The target, an OmpR/PhoB-type domain-containing protein from a Gammaproteobacteria bacterium: MTENAQQCSEWKDVKIDHRSRRVYCCFREIAISPREYRILELLIKNPGKVFSREEIITSVWGKKVHIGSRVIDVYVRRLRKALNSNNSCQFGIRTARSFGYSIDYIK

The starting design, a 93-residue minibinder: HEEEEEEEEIIEPLTDVAIQFLDKKIAEEQGEEKLEDVDITETVTVKDGVTYMTATANGLTAYISAKSIYDKTVTYDGKTYKVDPGYKFTPIQ

The two are predicted to dock like this:
């Protein structure tokens, strides 16, 4: 039978194991929070797509949450730190001024 | 997949509370321009079924506690607030 292909998502050097909620970059696990994990999951499934802060809130927090959009900036900053801790990643979260965030190659 | 499977991870909501509360205090006490690059650092402890978080941003510190997802408070500068829906903070004693 089909093995659980939807239990992992991959993009370049990044792999997400949806069963364990673990994230790997260049085969090394990186430590991130549940909110950071969900943001990364959203971005990596749509590489190059710019998501507005409101779109990220809707996807990760839900449609009926009235939370300030600056919360996304906090989580993106933390996620960037986590991705950089590996030092070998050739991609990153790009700020598209006025529009939002995407995940792209940075080198 | 049980009721506990709803993952009542108190920590995620407390992090959101910390961000909303401290951002408000930073804007009020330090100025809205100080919000540009603020990050929040938190430490979490669980004791007797109660989750406690100490959150710090821009030199400001809030102490957050939660007995459940419905019963959360913030203590800041000696004042205590009840966390109401929509991240509204109502002073209590």
């Amino acid at each position: 039978m089909t093995e659980n292909a939807q239990q992992c998502s991959e993009w370049k050097d990044v792999k997400i194991d949806h069963r364990s909620r673990r994230v790997y970059c260049c085969f090394r696990e990186i430590a991130i929070s549940p909110r950071e994990y969900r943001i990364l999951e959203l971005l990596i499934k749509n590489p190059g797509k710019v998501f507005s802060r409101e779109e990220i809130i809707t996807s990760v927090w839900g449609k009926k949450v009235h939370i300030g959009s600056r919360v996304i900036d906090v989580y993106v900053r933390r996620l960037r730190k986590a991705l950089n801790s590996n030092n070998s990643c050739q991609f990153g979260i790009r700020t598209a001024r006025s529009f939002g965030y995407s995940i792209d190659y940075i080198k | 997949h049980e009721e506990e499977e709803e993952e009542e991870e108190i920590i995620e909501p407390l992090t959101d509370v910390a961000i909303q509360f401290l951002d408000k205090k930073i804007a009020e006490e330090q100025g809205e321009e100080k919000l540009e690059d603020v990050d929040i650092t938190e430490t979490v402890t669980v004791k007797d079924g109660v989750t406690y978080m100490t959150a710090t941003a821009n030199g400001l510190t809030a102490y957050i506690s939660a007995k459940s997802i419905y019963d959360k408070t913030v203590t800041y500068d000696g004042k205590t607030y009840k966390v109401d829906p929509g991240y509204k903070f109502t002073p209590i004693q």

The site on the target is rich in positive charge. Its helices present Arg35, Arg70, Arg77, Arg78 and Lys81 alongside the less polar Pro34, Trp61, Val71, Val74 and Tyr75, and a loop contributes Lys64 through Gly68. The binder meets this surface with its first helix, the loop that follows, and parts of its first and sixth strands.

Every structure here is computed, and every gain, loss or tie is a calculated estimate, not a measurement. Each candidate carries binder mutations and is compared with the incumbent, the best design up to that point.

## Position 12

What does p.Glu12Asp do in the binder's first helix?

Prediction: The candidate ranks far worse. Glu12 lies against target Pro34 and Arg35, hydrogen-bonds to the Arg35 backbone and forms salt bridges with Arg35 and Arg38. With Asp, the binder cannot be placed reliably. The charge is unchanged, so the shorter reach is the likely problem.

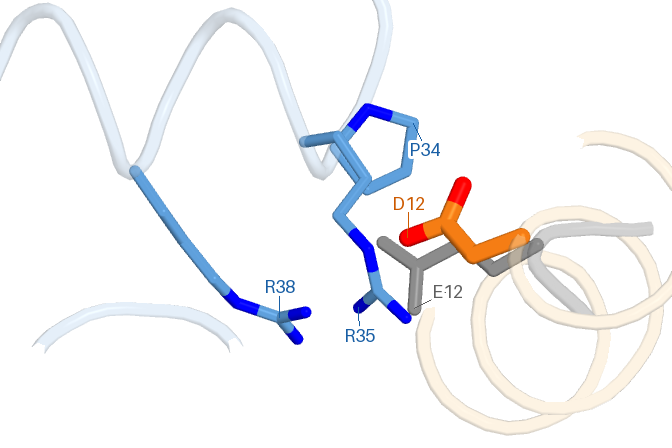
p.Glu12Asp overlaid on the earlier pose near target Pro34, Arg35 and Arg38, with the old side chain gray, the new one orange and target residues blue. Here and below, any dashes link polar atoms that lie close in one sampled model; the text goes by what most predictions agree on, which may be fewer bonds.

## Positions 16 and 39

How does p.Asp16Ser/p.Asp39Glu fare, changing both helix and loop?

Prediction: Far worse, with no dependable model of the complex. Asp16 pairs with target Arg35 and hydrogen-bonds to Trp61 and Tyr75, while Asp39 pairs with target Arg78 and Lys81. Ser removes one charge and Glu moves the other outward; either could be responsible.

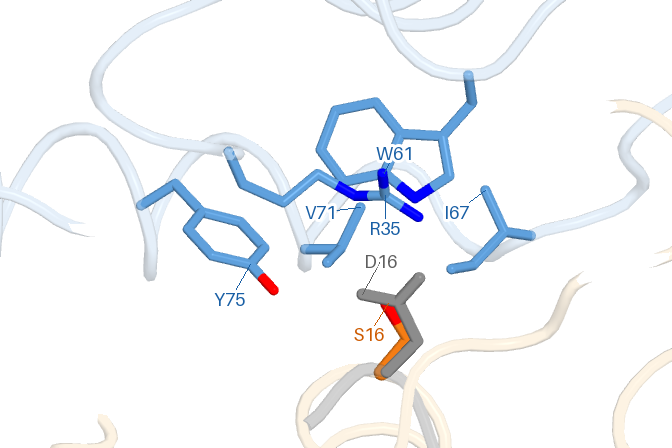
p.Asp16Ser overlaid on the earlier pose, with target Arg35, Trp61 and Tyr75.

## Positions 37 and 87

What follows from p.Asp37Trp/p.Tyr87Leu, in the loop and sixth strand?

Prediction: This pair ranks worse, and its placement is uncertain. In the incumbent, Asp37 forms a salt bridge with target Arg77 and Tyr87 rests on target Ile67. Trp trades charge for bulk and Leu removes an aromatic ring, but their effects cannot be separated.

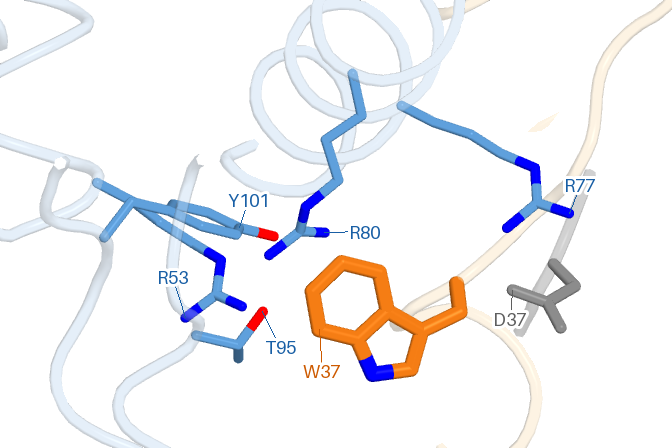
p.Asp37Trp with target Arg53, Arg77, Arg80, Thr95 and Tyr101.

## Position 20

How does the helix respond to p.Gln20Leu?

Prediction: The design ranks worse. Gln20 touches target Ile67 and hydrogen-bonds to the backbone of Gly68. Leu contacts target Val71 instead, and binder Glu12 also loses its bond to the target Arg35 backbone. A nonpolar contact apparently cannot replace an amide that binds the target's loop.

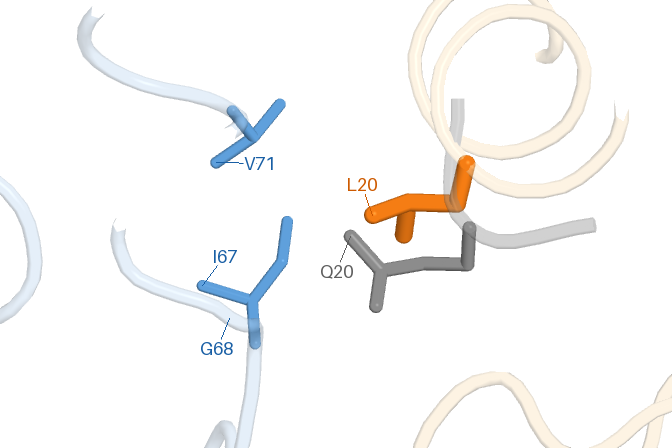
p.Gln20Leu with target Ile67, Gly68 and Val71.

## Position 23

What happens with p.Asp23Glu, farther along the helix?

Prediction: It ranks far worse. Asp23 sits against target Arg70 in a salt bridge, whereas Glu yields no trustworthy binding arrangement. The longer side chain may put its charge in an awkward place, though that is only an inference.

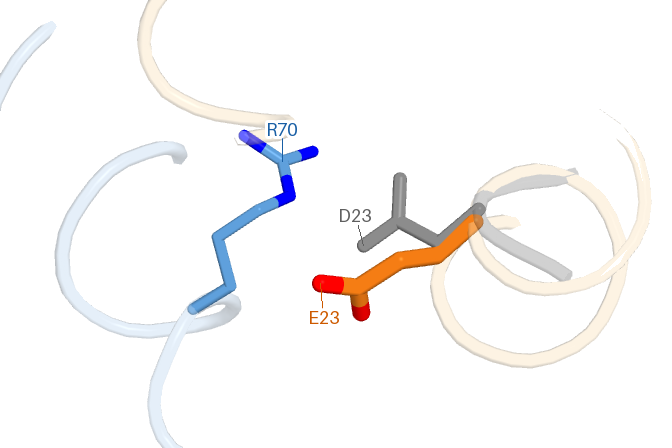
p.Asp23Glu overlaid on the earlier pose, with target Arg70.

## Positions 23 and 40

Where does p.Asp23Leu/p.Ile40Thr land?

Prediction: It ranks better and becomes the incumbent. Leu23 gives up the salt bridge but stays against target Arg70 and adds Val71 and Val74. Thr40 keeps the backbone hydrogen bond to target Arg78 and adds one from its side chain. Binder Gln20 and Val38 also gain contact with the target's valine patch, although binder Leu35 loses its backbone bond to Arg70. Fuller coverage of that patch is a plausible benefit, but neither mutation is isolated.

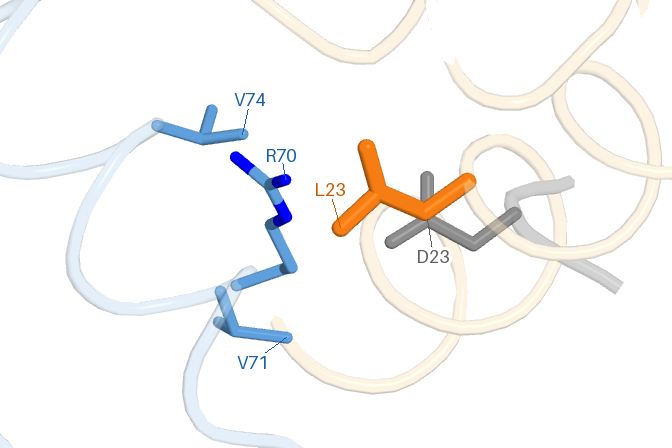
p.Asp23Leu with target Arg70, Val71 and Val74.

## Position 16

What is the effect of p.Asp16Phe?

Prediction: The ranking is far worse. Phe touches target Trp61, Ile67, Val71 and Tyr75, but loses Asp16's salt bridge to Arg35 and its hydrogen bonds to Trp61 and Tyr75. Although aromatic residues line this spot, they seem to matter here as hydrogen-bond donors, and Phe offers them no comparable acceptor.

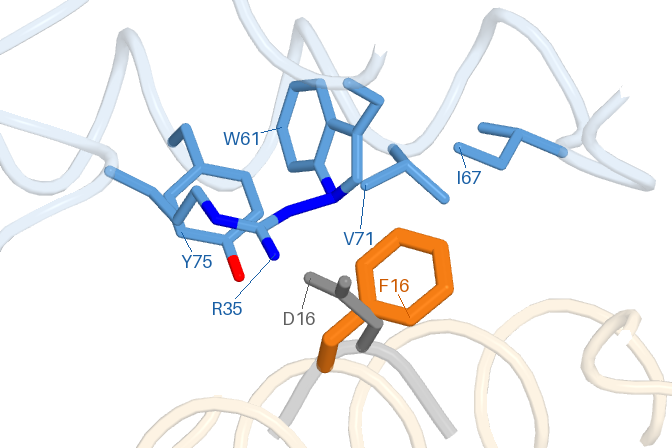
p.Asp16Phe with target Arg35, Trp61, Ile67, Val71 and Tyr75.

## Position 39

How does p.Asp39Arg play out in the loop?

Prediction: This candidate ranks far worse, and its position on the target is unresolved. Asp39 forms salt bridges with target Arg78 and Lys81. A long, positive side chain would be expected to repel both.

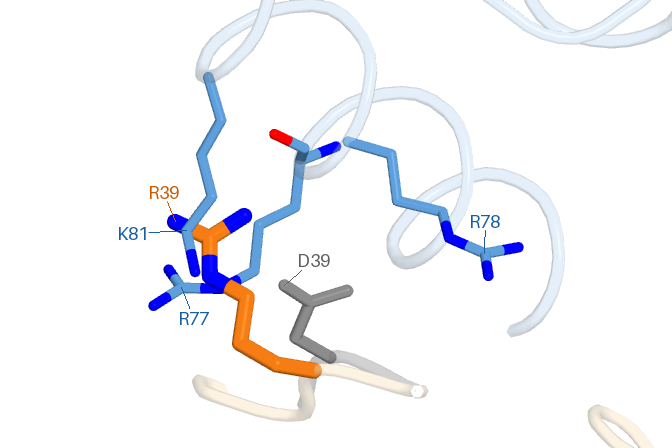
p.Asp39Arg overlaid on the earlier pose, with target Arg77, Arg78 and Lys81.

## Positions 1 and 19

What comes of p.His1Ser/p.Ile19Ala, at the amino terminus and in the helix?

Prediction: Together they rank worse. Position 1 has no lasting target contact as either residue. Ile19 spans target Val71, Val74 and Tyr75, while Ala reaches only Val71. An underfilled hydrophobic patch is the likelier explanation, though the mutations are tested together.

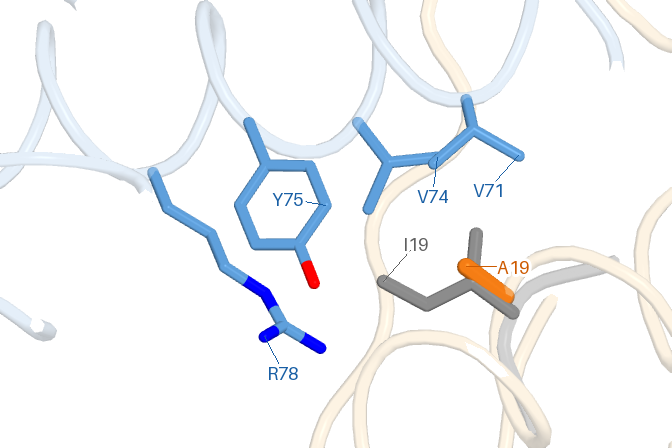
p.Ile19Ala with target Val71, Val74, Tyr75 and Arg78.

## Positions 7 and 23

How does the helix take p.Glu7Gln/p.Leu23Gly?

Prediction: The result ranks far worse, with no reliable docking. Glu7 has no regular partner on the target, but Leu23 covers target Arg70, Val71 and Val74. Gly removes that side chain and tends to destabilize helices, making it the main suspect without clearing Gln7.

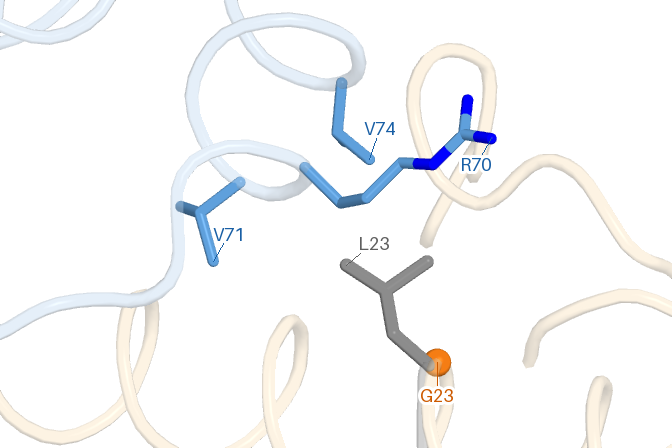
p.Leu23Gly overlaid on the earlier pose, with target Arg70, Val71 and Val74.

## Position 37

What does p.Asp37Gln do in the loop?

Prediction: The ranking is about the same, and the incumbent stays. Asp37's salt bridge with target Arg77 gives way to a glancing contact from Gln. That charge pair appears dispensable in this design.

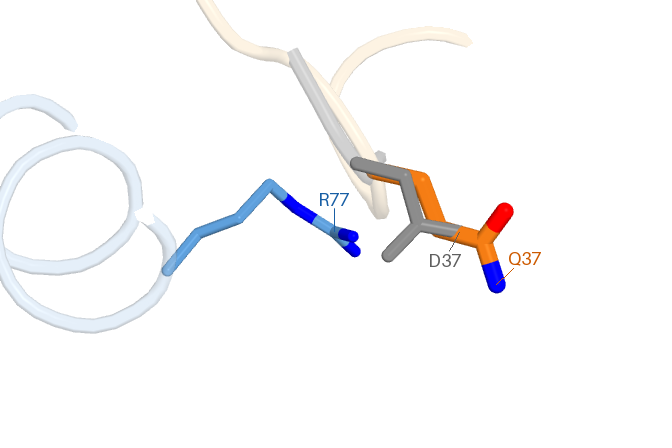
p.Asp37Gln with target Arg77.

## Position 40

How does p.Thr40Val compare, in the same loop?

Prediction: Val ranks better and is carried forward. It resembles Thr in shape and keeps the backbone bond to target Arg78, losing the side-chain bond. Binder Leu35 gains contact with target Arg70 and binder Asp39 gains a salt bridge to Arg77, while binder Val38 and Tyr87 lose contact with target Val74 and His66, respectively. The loop may settle more favorably; evidently the hydroxyl is not required.

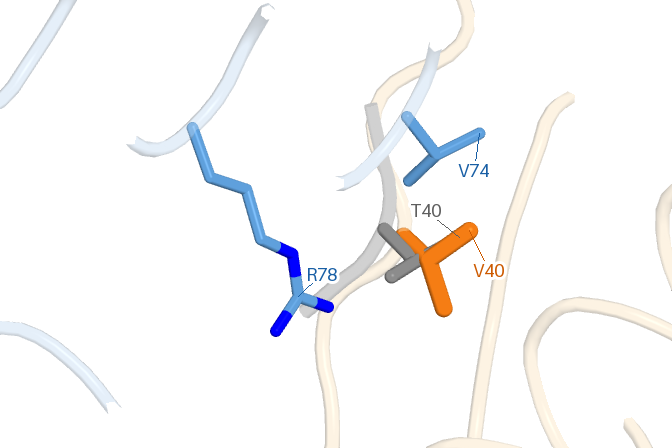
p.Thr40Val with target Val74 and Arg78.

## Position 19

What about p.Ile19His in the helix?

Prediction: His ranks far worse and leaves the binding geometry in doubt. Ile19 nestles among target Val71, Val74 and Tyr75. A flat, polar ring probably suits that oily surface poorly.

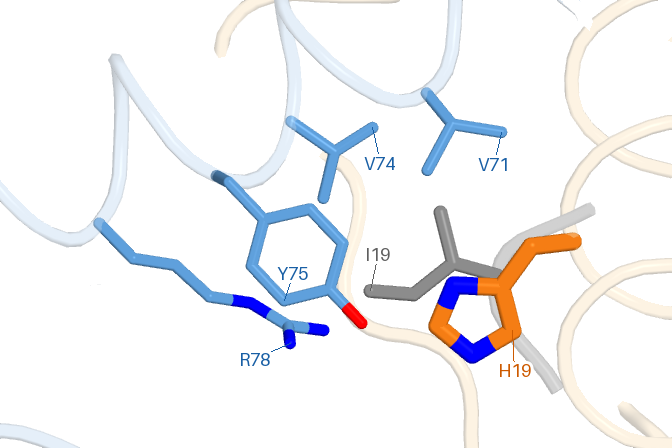
p.Ile19His overlaid with target Val71, Val74, Tyr75 and Arg78.

## Position 16

Where does p.Asp16Ile leave the design?

Prediction: It ranks worse than the incumbent. Ile still touches target Trp61 and Ile67, but the salt bridge to Arg35 and hydrogen bonds to Trp61 and Tyr75 vanish. Binder Glu12 and Thr15 also lose contact with target Pro34 and Tyr75, respectively. As with Phe, nonpolar contact seems a poor substitute for this polar network.

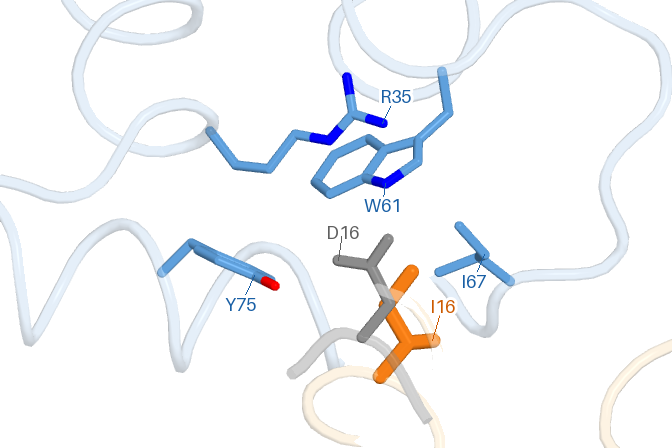
p.Asp16Ile with target Arg35, Trp61, Ile67 and Tyr75.

## Position 37

What does the loop make of p.Asp37His?

Prediction: This mutation ranks worse. His only grazes target Arg77, where Asp forms a salt bridge. Gln loses that bridge without penalty, so charge alone is an unlikely explanation. The ring may disturb the loop, since binder Leu35 also loses contact with target Arg70.

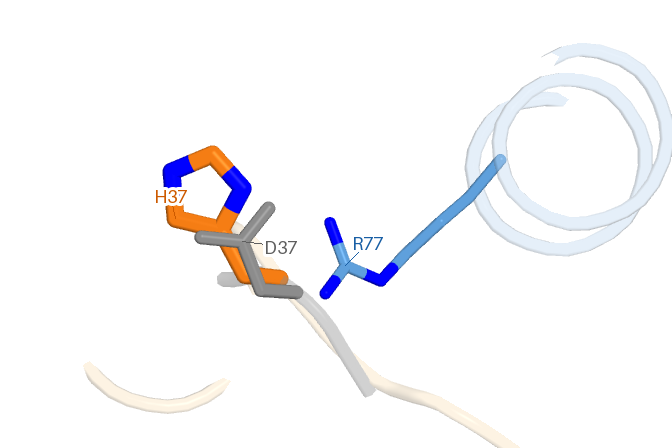
p.Asp37His with target Arg77.

## Positions 76 and 88

What results from p.Tyr76Leu/p.Lys88Arg, in the fourth and sixth strands?

Prediction: The pair ranks better and takes over as incumbent. Position 76 makes no consistent target contact before or after. Lys88 merely brushes target His66, whereas Arg lies against it, perhaps helped by its flat guanidinium group. Leu76 could also contribute through the binder's fold, so the credit is unassigned.

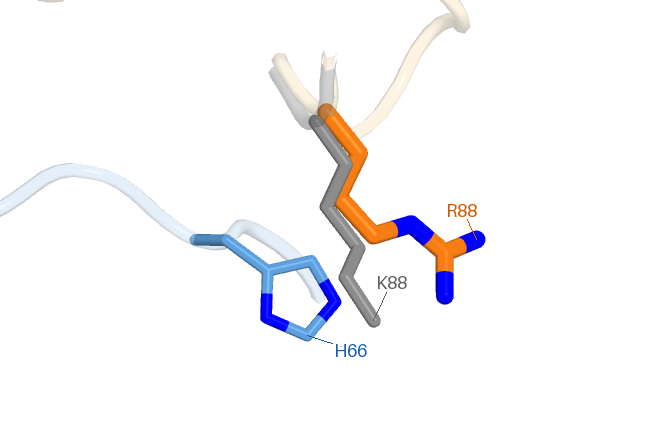
p.Lys88Arg with target His66.

## Positions 17 and 20

How does p.Val17Ile/p.Gln20Asn fare in the helix?

Prediction: It ranks about level and is not kept. Neither Val17 nor Ile17 engages the target steadily. Asn20 preserves the hydrogen bonds Gln20 now makes to the backbone of target His66 and Gly68, and the contact with Val71, but lets go of Ile67. Binder Arg88 gains a hydrogen bond to target His66, with no net benefit.

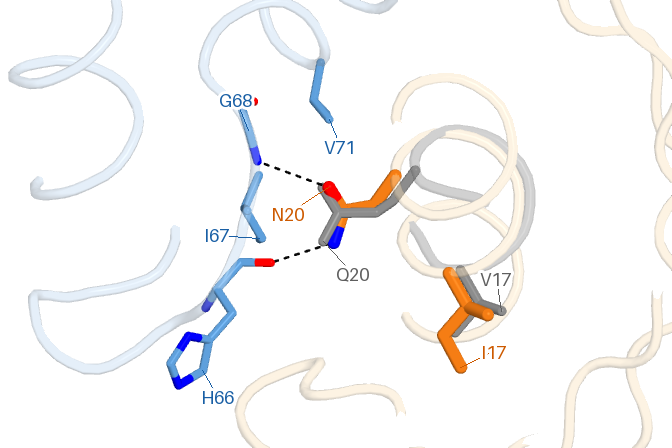
p.Val17Ile/p.Gln20Asn with target His66, Ile67, Gly68 and Val71.

## Positions 20 and 43

What happens when p.Gln20Asn/p.Thr43Lys changes the helix and first strand?

Prediction: The ranking hardly moves, so the incumbent remains. Asn20 again bonds to the backbone of target His66 and Gly68, and position 43 has no persistent target contact as Thr or Lys. Binder Tyr87 gains contact with target Trp61, while binder Asp39 loses its salt bridge to Lys81.

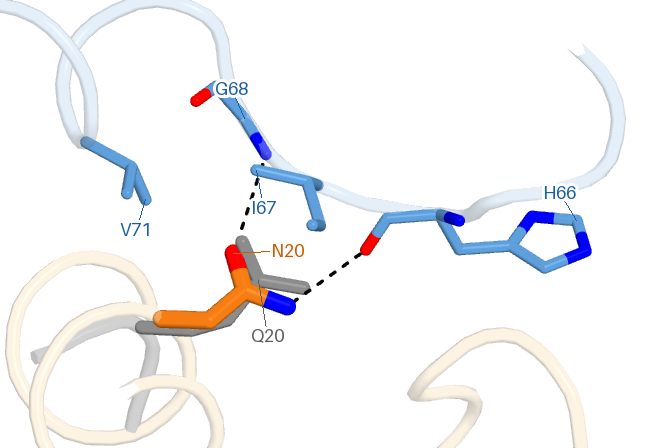
p.Gln20Asn with target His66, Ile67, Gly68 and Val71.

## Position 20

And what does p.Gln20Asn do alone?

Prediction: It roughly ties with the incumbent, which keeps Gln. The bonds to the backbone of target His66 and Gly68 survive, as does contact with Val71, while Ile67 is released. Taken with the Leu result, this suggests that the amide matters more than the exact length.

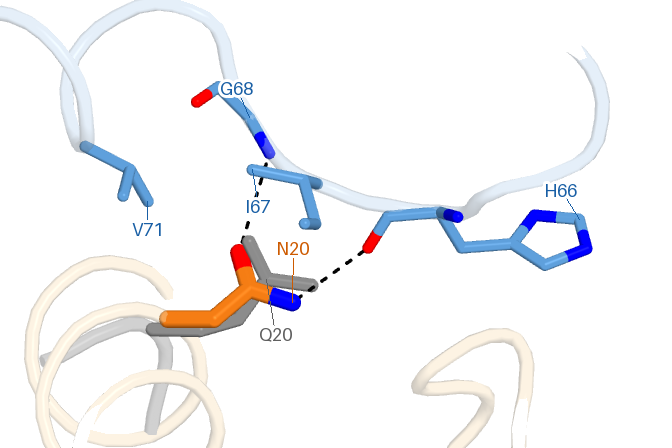
p.Gln20Asn alone, with target His66, Ile67, Gly68 and Val71.

## The resulting design

The best design overall carries p.Asp23Leu/p.Ile40Val/p.Tyr76Leu/p.Lys88Arg. It ranks far better than the start, and its interface is predicted with confidence.

Its sequence: HEEEEEEEEIIEPLTDVAIQFLLKKIAEEQGEEKLEDVDVTETVTVKDGVTYMTATANGLTAYISAKSIYDKTVTLDGKTYKVDPGYRFTPIQ

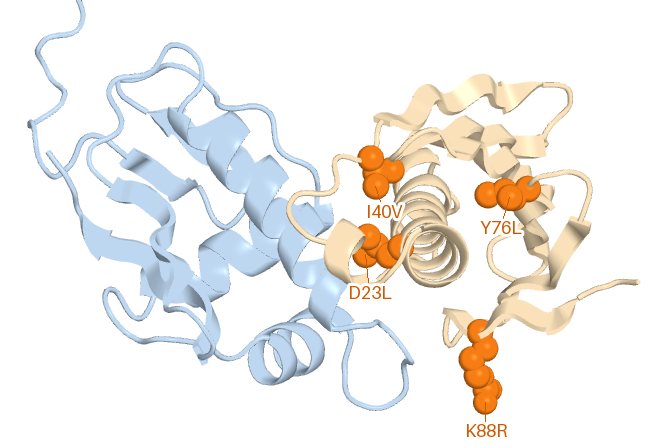
The whole final complex, with the target pale blue, the binder pale orange and side chains that differ from the start as orange spheres.

## What the target wants

The predictions favor a helix with a hydrophobic face flanked by well-placed polar groups. Binder Ile19 and Leu23 cover target Val71 and Val74, extending to Tyr75 and Arg70, and both appear to need substantial aliphatic side chains. Binder Glu12 and Asp16 anchor target Arg35: position 12 favors the reach of Glu, and position 16 a carboxylate that also bonds to Trp61 and Tyr75. Position 20 favors an amide, Gln or Asn, for the backbone of the target's loop.

Beyond the helix, binder Asp39 and Glu42 meet the target's positive cluster of Arg77, Arg78 and Lys81. Position 37 accepts Asp or Gln, and position 40, which bonds through its backbone, favors Val over Thr. Binder Tyr87 and Arg88 rest against target Val65 through Ile67, though neither is tested alone.

The predictions argue against shortening Glu12, making positions 16 or 20 hydrophobic, placing a positive charge at 39, or putting His at 19 or 37. With less certainty, they also disfavor tiny residues at 19 and 23. Even a swap that preserves charge can be costly on this surface, as Asp at 12 and Glu at 23 suggest.